# A nanobody against ZapA, mutation by mutation

Our target is ZapA, a cell division protein, here from a bacterium of the FCB group.

The target sequence is: MSHSDDLHKTKVTIFGSEYVLSSEESEEYTSKISNFVDQKMNLIAAVENTGDTARIALMAAFDIANQIVRHRTRRREDRIRIDEALRRLEQHIDSAEK

The site lies along a helix carrying the target's Asp38, Gln39, Asn42, Leu43, Ala45, Ala46 and Val47. It continues through the loop of Asn49, Thr50 and Gly51 to Thr53, and takes in a second loop, Phe15 and Gly16, with neighboring Ser17.

We start from this nanobody: QVKLQQSGGGLVQPGGSLRLSCAASESVSNILNMGWYRQAPGNQRELVATIPSSSGPIYADSVKGRFTISRDNAKNTVYLQMNNLEPGDTAVYYCNLRILGSDGSNVPYWGQGTQVTVSS

Structure prediction before any mutation:
């Protein structure tokens, strides 16, 4: 039995070029990602005033990668804080059962 | 060659409004974005707003909520509606059009500039 209905093909335009992207994600999700990349590249082009499209793409990739690294760090810190709060709550509950 | 003709601008009191227009001389394929920059004396040219062909508008923080960029593809024209103008908005405003070349380069084209002056 094929799972081909889990694969979506989405036509997108990123920095003036059209692509057909295959993904298990919805067309809406894929378009949202593509729009985000397009916005990053257009902003970089406007600010850096460079005609080098490959450089613009590289700068966008670095910015996105940086955001991922920062997000992973923050999520780990939040998990630590949640675990500490749960331990304090458990101690409080144990004391109150008396 | 693509030429950009700007219109609008002028003198206005603080709190006033102006609308800038910029028309391309011919229909242009492969437009990446159209936008507006400004330059005050002694400063570098800075982005005000740009509207990509395939995504929504992008604004500088200093103009968000006050300025609105739009375009009319049938007329090859981009507009900048400027509301609640402040003295700090005084500058020469330049229209910009950026095209993706067949070799993958991207090439900017600039309008002639128009003076916007906000003073009491």
């Amino acid at each position: 039995m094929s799972h081909s209905d889990d694969l979506h093909k989405t036509k997108v335009t990123i920095f003036g070029s059209e692509y057909v992207l295959s993904s298990e994600e919805s067309e809406e999700y894929t378009s949202k990602i593509s729009n985000f990349v397009d916005q990053k590249m257009n902003l970089i082009a406007a600010v850096e005033n460079t005609g080098d499209t490959a450089r613009i793409a590289l700068m966008a990739a670095f910015d996105i990668a940086n955001q991922i690294v920062r997000h992973r760090t923050r999520r780990r810190e939040d998990r630590i804080r949640i675990d500490e709060a749960l331990r304090r709550l458990e101690q409080h509950i144990d004391s109150a059962e008396k | 060659q693509v030429k950009l003709q700007q219109s609008g601008g002028g003198l206005v009191q603080p709190g006033g409004s102006l609308r800038l227009s910029c028309a391309a001389s011919e229909s242009v394929s492969n437009i990446l974005n159209m936008g507006w920059y400004r330059q005050a004396p002694g400063n570098q040219r800075e982005l005000v707003a740009t509207i990509p062909s395939s995504s929504g508008p992008i604004y500088a923080d200093s103009v968000k909520g006050r300025f609105t960029i739009s375009r009319d593809n049938a007329k090859n024209t981009v507009y900048l509606q400027m509301n609640n103008l402040e003295p700090g908005d005084t500058a020469v405003y330049y229209c910009n059009l950026r095209i993706l070349g067949s070799d993958g380069s991207n090439v900017p084209y600039w309008g002639q500039g128009t003076q916007v002056t906000v003073s009491s």

Numbering runs sequentially along each chain and follows no antibody scheme. Every effect we discuss is computed from a modelled structure, and neither structures nor outcomes are measured.

At the outset, the binder's CDR2 and parts of its framework lie against the helix, CDR1 touches the target's Phe15 and Asn42, and CDR3 reaches both loops. Each variant is built on the best design so far, which we call the template, and compared with it.

## 1. Positions 31 and 33

We begin in CDR1, with methionine in place of Ile31 and glutamine in place of Asn33. Predicted binding is stronger. Position 31 has no steady contact before or after. Asn33 makes a hydrogen bond to the target's Asn42, and glutamine, one carbon longer, keeps it and also reaches that residue's backbone. In the framework, Tyr37 trades its packing on the target's Ala46 for Asn49.

The extra reach may help, though we cannot divide the credit between the mutations. Both go into the template.

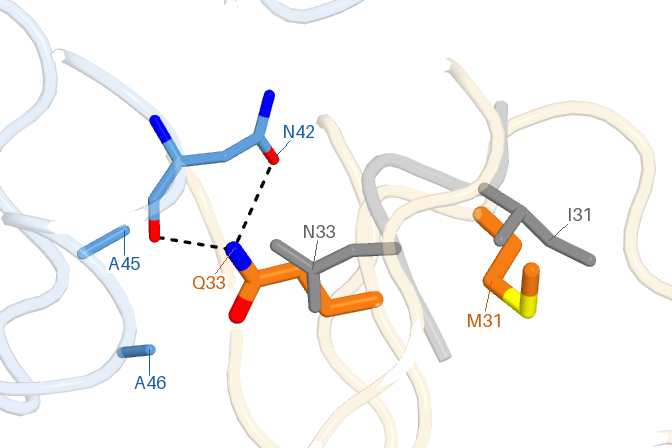
Glutamine in place of Asn33 and methionine in place of Ile31, with old side chains gray, new ones orange, and the target's Asn42, Ala45 and Ala46 blue. Here and below, any dashes link polar atoms that lie close in one sampled model; the text counts only contacts that most of the models share.

## 2. Positions 54 and 100

Alanine in place of Ser54, together with phenylalanine in place of Leu100, is predicted to destabilize the complex. The CDR2 serine hydrogen-bonds to the target's Asp38 and Asn42, whereas alanine, with no hydroxyl, just rests against Thr13. In CDR3, phenylalanine covers the target's Gly16 as leucine does. The lost hydrogen bonds are a plausible cost, but the larger ring could contribute. We keep the template.

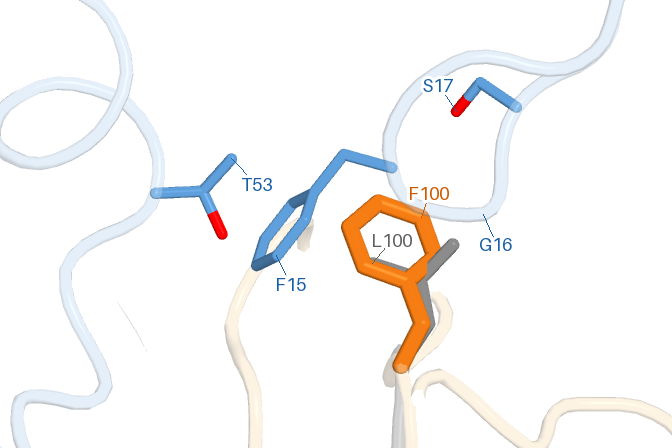
Phenylalanine in place of Leu100, with the target's Phe15, Gly16, Ser17 and Thr53.

## 3. Position 104

With tryptophan in place of Gly104, predicted binding is far weaker. This CDR3 glycine uses its backbone to hydrogen-bond to the target's Thr53. The variant cannot be placed reliably, so we have no new contacts to read. Perhaps the loop needs glycine's flexibility, or lacks room for a side chain. Glycine stays.

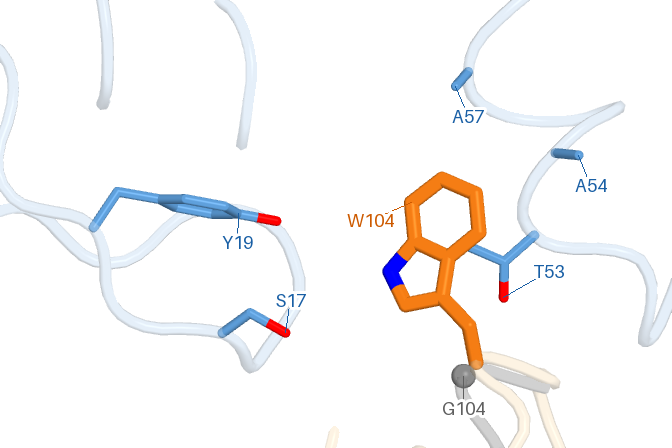
Tryptophan in place of Gly104, with the target's Ser17, Tyr19, Thr53, Ala54 and Ala57.

## 4. Positions 58 and 104

Valine in place of Ile58 and proline in place of Gly104 are predicted to destabilize the complex greatly. In the template, Ile58 of CDR2 lies against the target's Asn42 and Leu43, and valine offers one carbon less. Proline restricts the backbone and has no amide hydrogen, which could disrupt the bond to the target's Thr53. With the binding mode uncertain and two mutations present, that remains a guess. Neither is kept.

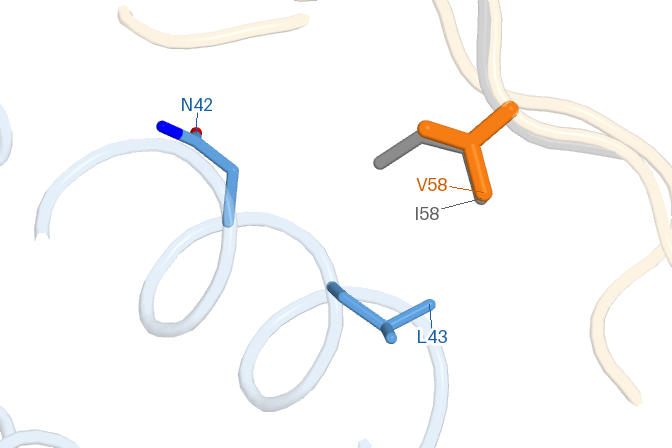
Valine in place of Ile58, overlaid on the template's pose, with the target's Asn42 and Leu43.

## 5. Position 55

With valine in place of Ser55, predicted binding is essentially unchanged. The CDR2 serine only grazes the target's Gln39, while valine packs against both Gln39 and Asn42. Why does more contact bring no gain? Possibly a nonpolar group earns little against two polar amides. The template stands.

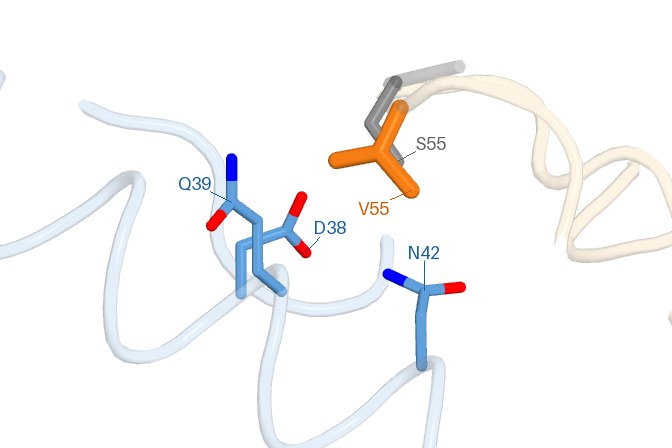
Valine in place of Ser55, with the target's Asp38, Gln39 and Asn42.

## 6. Positions 105 and 106

Back in CDR3, we have valine in place of Ser105 and glycine in place of Asn106. Predicted binding is much weaker. Ser105 only brushes the target, but Asn106 packs against its Phe15 and Gly51 and hydrogen-bonds to Gly51 and Thr53. No dependable arrangement emerges for the variant. Glycine may remove packing and loosen the loop, and branched valine may distort it. We drop both.

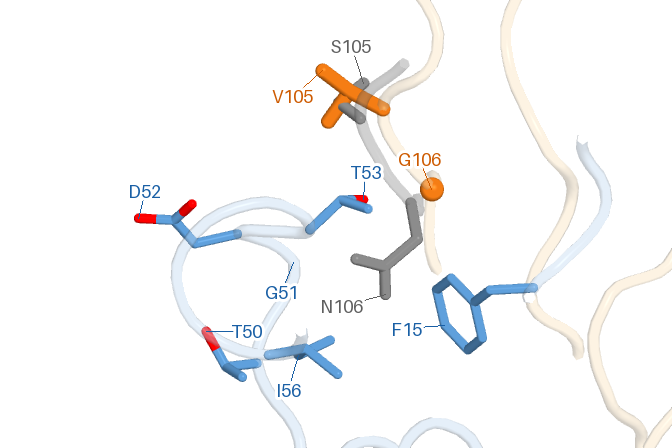
Glycine in place of Asn106 and valine in place of Ser105, overlaid on the template's pose, with the target's Phe15, Thr50, Gly51, Asp52, Thr53 and Ile56.

## 7. Position 106

Tyrosine in place of Asn106 is predicted to destabilize the complex severely. The backbone-to-backbone bond with the target's Gly51 survives, and the ring finds the target's Ala45 and Ile56, but the contacts with Phe15 and Thr53 disappear. The binder's Tyr37 and Trp110 also leave the target's Asn49, and its Arg98 loses a bond to the Thr50 backbone. The ring seems too large to fit without shifting its neighbors, and it is not carried forward.

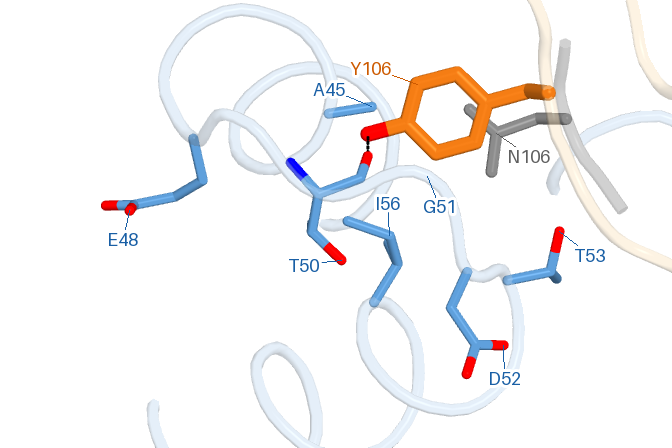
Tyrosine in place of Asn106, with the target's Ala45, Glu48, Thr50, Gly51, Asp52, Thr53 and Ile56.

## 8. Position 33

Methionine in place of Gln33 leaves predicted binding about where it is. Glutamine's hydrogen bonds to the target's Asn42 give way to packing on Asn42 and Ala46. The side chains have similar reach, so nonpolar contact can apparently substitute for polar contact here. The template keeps glutamine.

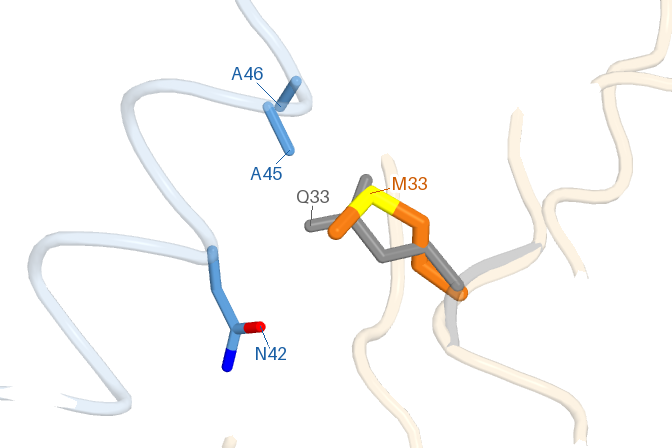
Methionine in place of Gln33, with the target's Asn42, Ala45 and Ala46.

## 9. Positions 33 and 100

Predicted binding is weaker with asparagine in place of Gln33 and lysine in place of Leu100. Asparagine still bonds to the target's Asn42 but misses its backbone. Lysine stays on the target's Gly16 and adds hydrogen bonds to Ser17 and the Phe15 backbone. Meanwhile, contacts with the target's Asn49 and Thr50 slip away.

The shorter reach at position 33 could be responsible, as could the cost of stripping water from a charged lysine. We keep neither mutation.

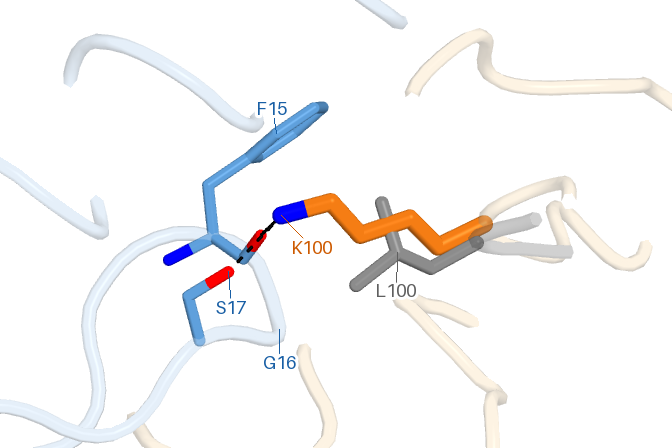
Lysine in place of Leu100, with the target's Phe15, Gly16 and Ser17.

## 10. Position 98

Now consider tyrosine in place of Arg98, which is predicted to destabilize the complex sharply. This CDR3 arginine hydrogen-bonds to the target's Asn49 and the Thr50 backbone. The variant has no trustworthy placement, but a rigid ring with one hydroxyl is probably a poor substitute for a flexible chain with several hydrogen-bond donors. Arginine remains.

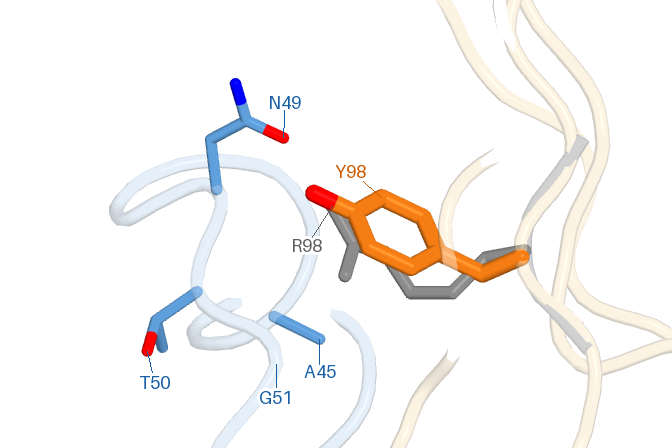
Tyrosine in place of Arg98, overlaid on the template's pose, with the target's Ala45, Asn49, Thr50 and Gly51.

## 11. Position 105

Alanine in place of Ser105 makes no appreciable difference to predicted binding. Serine skims the target's Gly51 and Thr53, and alanine skims only Thr53. The hydroxyl appears dispensable, and the template is unchanged.

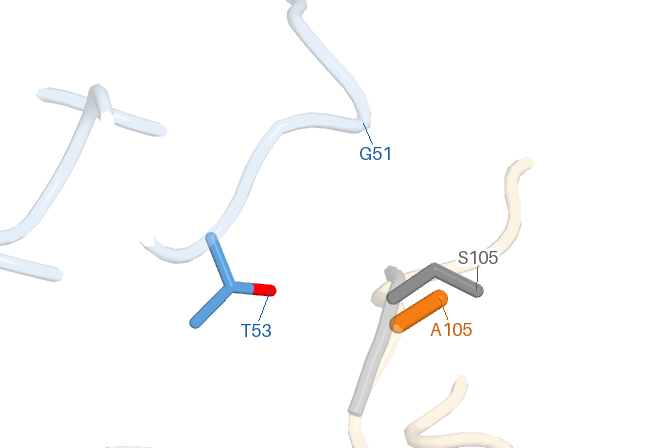
Alanine in place of Ser105, with the target's Gly51 and Thr53.

## 12. Position 105

With isoleucine in place of Ser105, predicted binding is weaker. A glancing touch becomes real packing on the target's Gly51. However, the binder's Tyr37 and Trp110 lose the target's Asn49 and its Arg98 loses Thr50, while Ser55 gains bonds to the helix. The extra bulk may tilt the nanobody. We stay with serine.

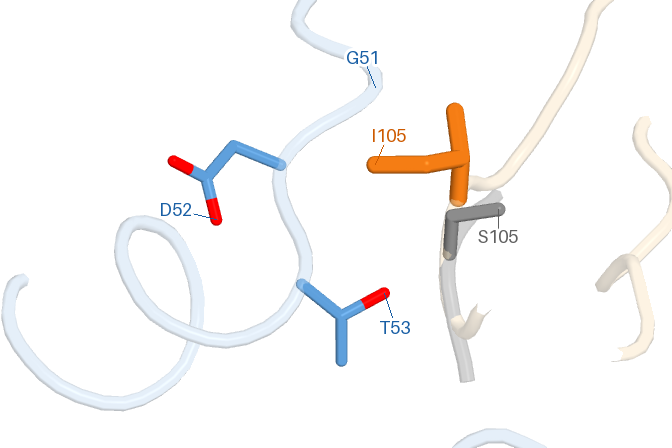
Isoleucine in place of Ser105, with the target's Gly51, Asp52 and Thr53.

## 13. Positions 52 and 98

Serine in place of Pro52, combined with threonine in place of Arg98, gives far weaker predicted binding. The CDR2 proline rests on the target's Asn42, and serine is more polar and more flexible. Threonine is probably too short to make arginine's bonds to the target's Asn49 and Thr50. We cannot locate the variant with confidence or blame either mutation alone, and both are set aside.

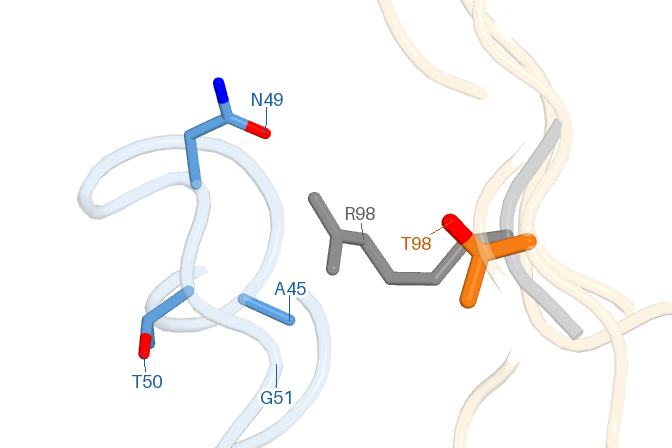
Threonine in place of Arg98, overlaid on the template's pose, with the target's Ala45, Asn49, Thr50 and Gly51.

## 14. Position 106

Alanine in place of Asn106 is predicted to stabilize the complex. It preserves the packing on the target's Phe15 and Gly51 and the backbone-to-backbone bond with Gly51. Asparagine's other hydrogen bonds, to Gly51 and Thr53, are gone.

So predicted binding improves with fewer bonds. A methyl group may fill this space without the cost of burying an amide, whereas tyrosine seems to overfill it and glycine, tried only in a pair, offers no side chain. Alanine joins the template.

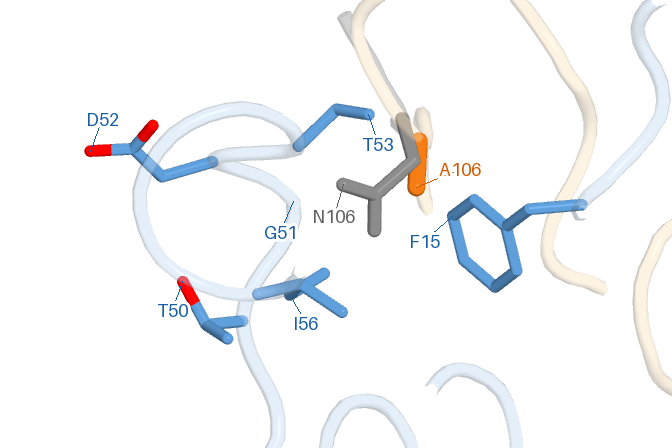
Alanine in place of Asn106, with the target's Phe15, Thr50, Gly51, Asp52, Thr53 and Ile56.

## 15. Positions 100 and 105

On this template, serine in place of Leu100 and threonine in place of Ser105 leave predicted binding much the same. Leucine's packing on the target's Gly16 fades to a light touch, and threonine, like the serine it replaces, hardly meets Gly51 and Thr53. Either both mutations matter little or they offset each other. Neither is adopted.

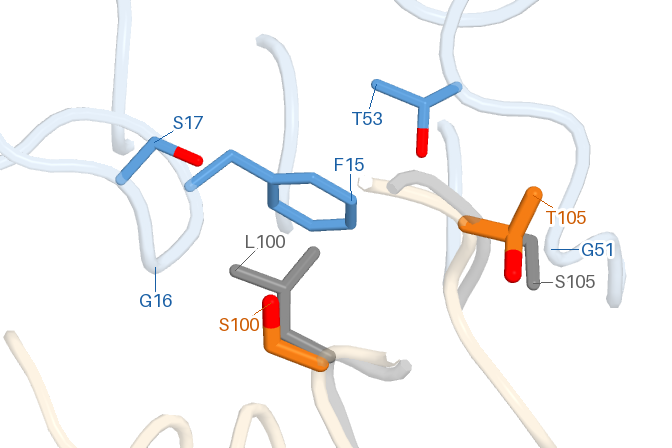
Serine in place of Leu100 and threonine in place of Ser105, with the target's Phe15, Gly16, Ser17, Gly51 and Thr53.

## 16. Position 105

Threonine in place of Ser105, on its own, is predicted to be neutral for the complex. Contact with the target's Gly51 and Thr53 stays marginal. Read alongside the previous variant, this suggests that Leu100's packing contributes little. The template holds.

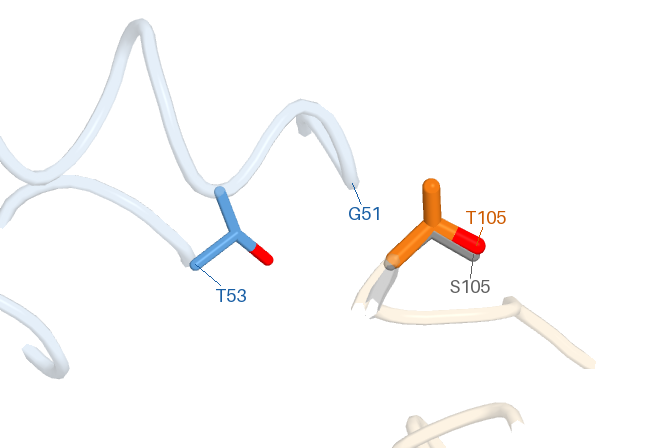
Threonine in place of Ser105, with the target's Gly51 and Thr53.

## 17. Position 105

With aspartate in place of Ser105, predicted binding is dramatically weaker. Serine's faint contacts do not explain this, and the variant's position on the target is unresolved. One possibility is repulsion from the target's Asp52, which sits between Gly51 and Thr53. Serine stays.

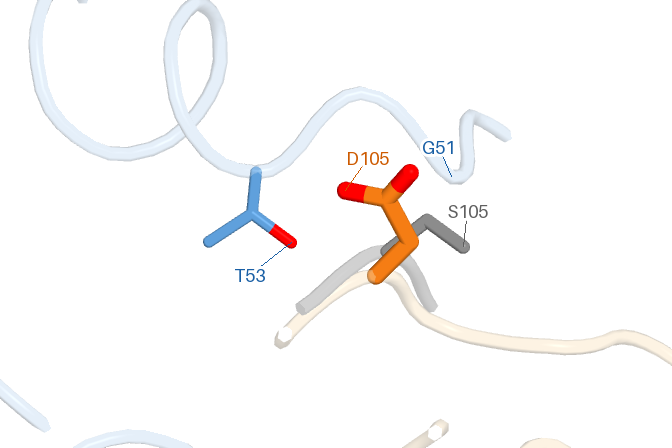
Aspartate in place of Ser105, overlaid on the template's pose, with the target's Gly51 and Thr53.

## 18. Positions 32 and 108

Here we have isoleucine in place of Leu32 and alanine in place of Pro108, and predicted binding holds about level. In CDR1, either isomer gives the target's Phe15 a hydrophobic partner. Position 108, in CDR3, makes no lasting contact in either form. CDR2 gains bonds to the target's Thr13 and Asp38, while the binder's Tyr37 and Leu100 each lose packing. We retain the template.

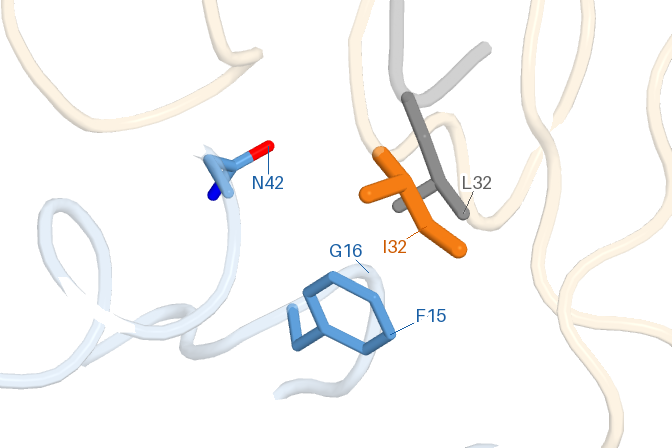
Isoleucine in place of Leu32, with the target's Phe15, Gly16 and Asn42.

## 19. Position 32

Isoleucine in place of Leu32, taken alone, has no clear effect on predicted binding. Packing on the target's Phe15 persists and CDR2 gains the same bonds, while the binder's Tyr37 and Trp110 let go of the target's Asn49. The gains and losses may balance. Leucine is kept.

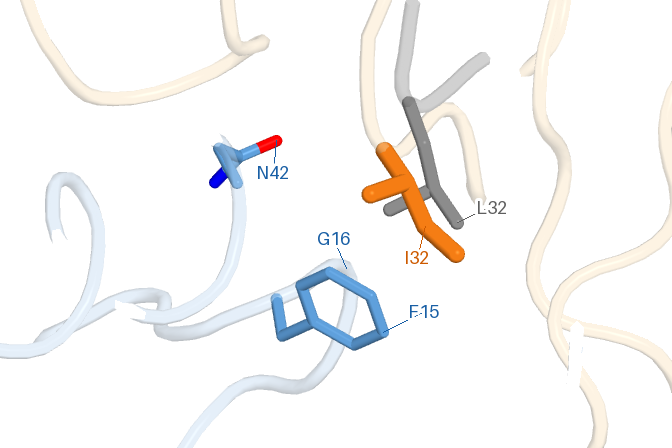
Isoleucine in place of Leu32, with the target's Phe15, Gly16 and Asn42.

## What this target wants

The best design overall is variant 14: QVKLQQSGGGLVQPGGSLRLSCAASESVSNMLQMGWYRQAPGNQRELVATIPSSSGPIYADSVKGRFTISRDNAKNTVYLQMNNLEPGDTAVYYCNLRILGSDGSAVPYWGQGTQVTVSS

It carries methionine in place of Ile31, glutamine in place of Asn33 and alanine in place of Asn106. Its predicted binding is far stronger than that of the starting nanobody, although the modelled interface is only moderately certain.

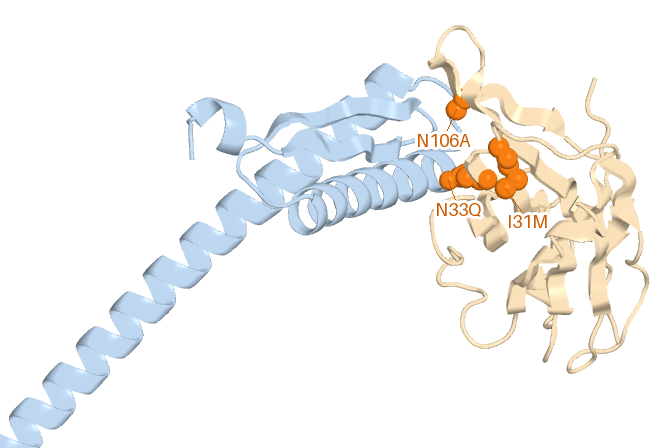
The final complex, with the target pale blue, the binder pale orange, and side chains that differ from the start as orange spheres.

In CDR3, the predictions favor arginine at 98 to bond with the target's Asn49, glycine at 104 for a backbone bond to Thr53, and alanine at 106 against Phe15 and Gly51. Position 105 accepts small, uncharged serine, alanine or threonine.

In CDR1, they favor leucine or isoleucine at 32 against the target's Phe15, and long-reaching glutamine or methionine at 33 against Asn42. The binder's Pro52, Ser54 and Ile58 meet the helix and seem worth preserving, though each is tested only in a pair. Framework residues Tyr37, Leu47 and Trp110 complete the interface but are untested. Positions 55, 100 and 108 show some latitude.

The predictions disfavor replacing Arg98 or Gly104, bulk at 105 or 106, and negative charge at 105. Extra contacts alone are a poor guide here, and the modelled site appears to reward a CDR3 compact enough to bring its backbone close to the target's Gly51 and Thr53.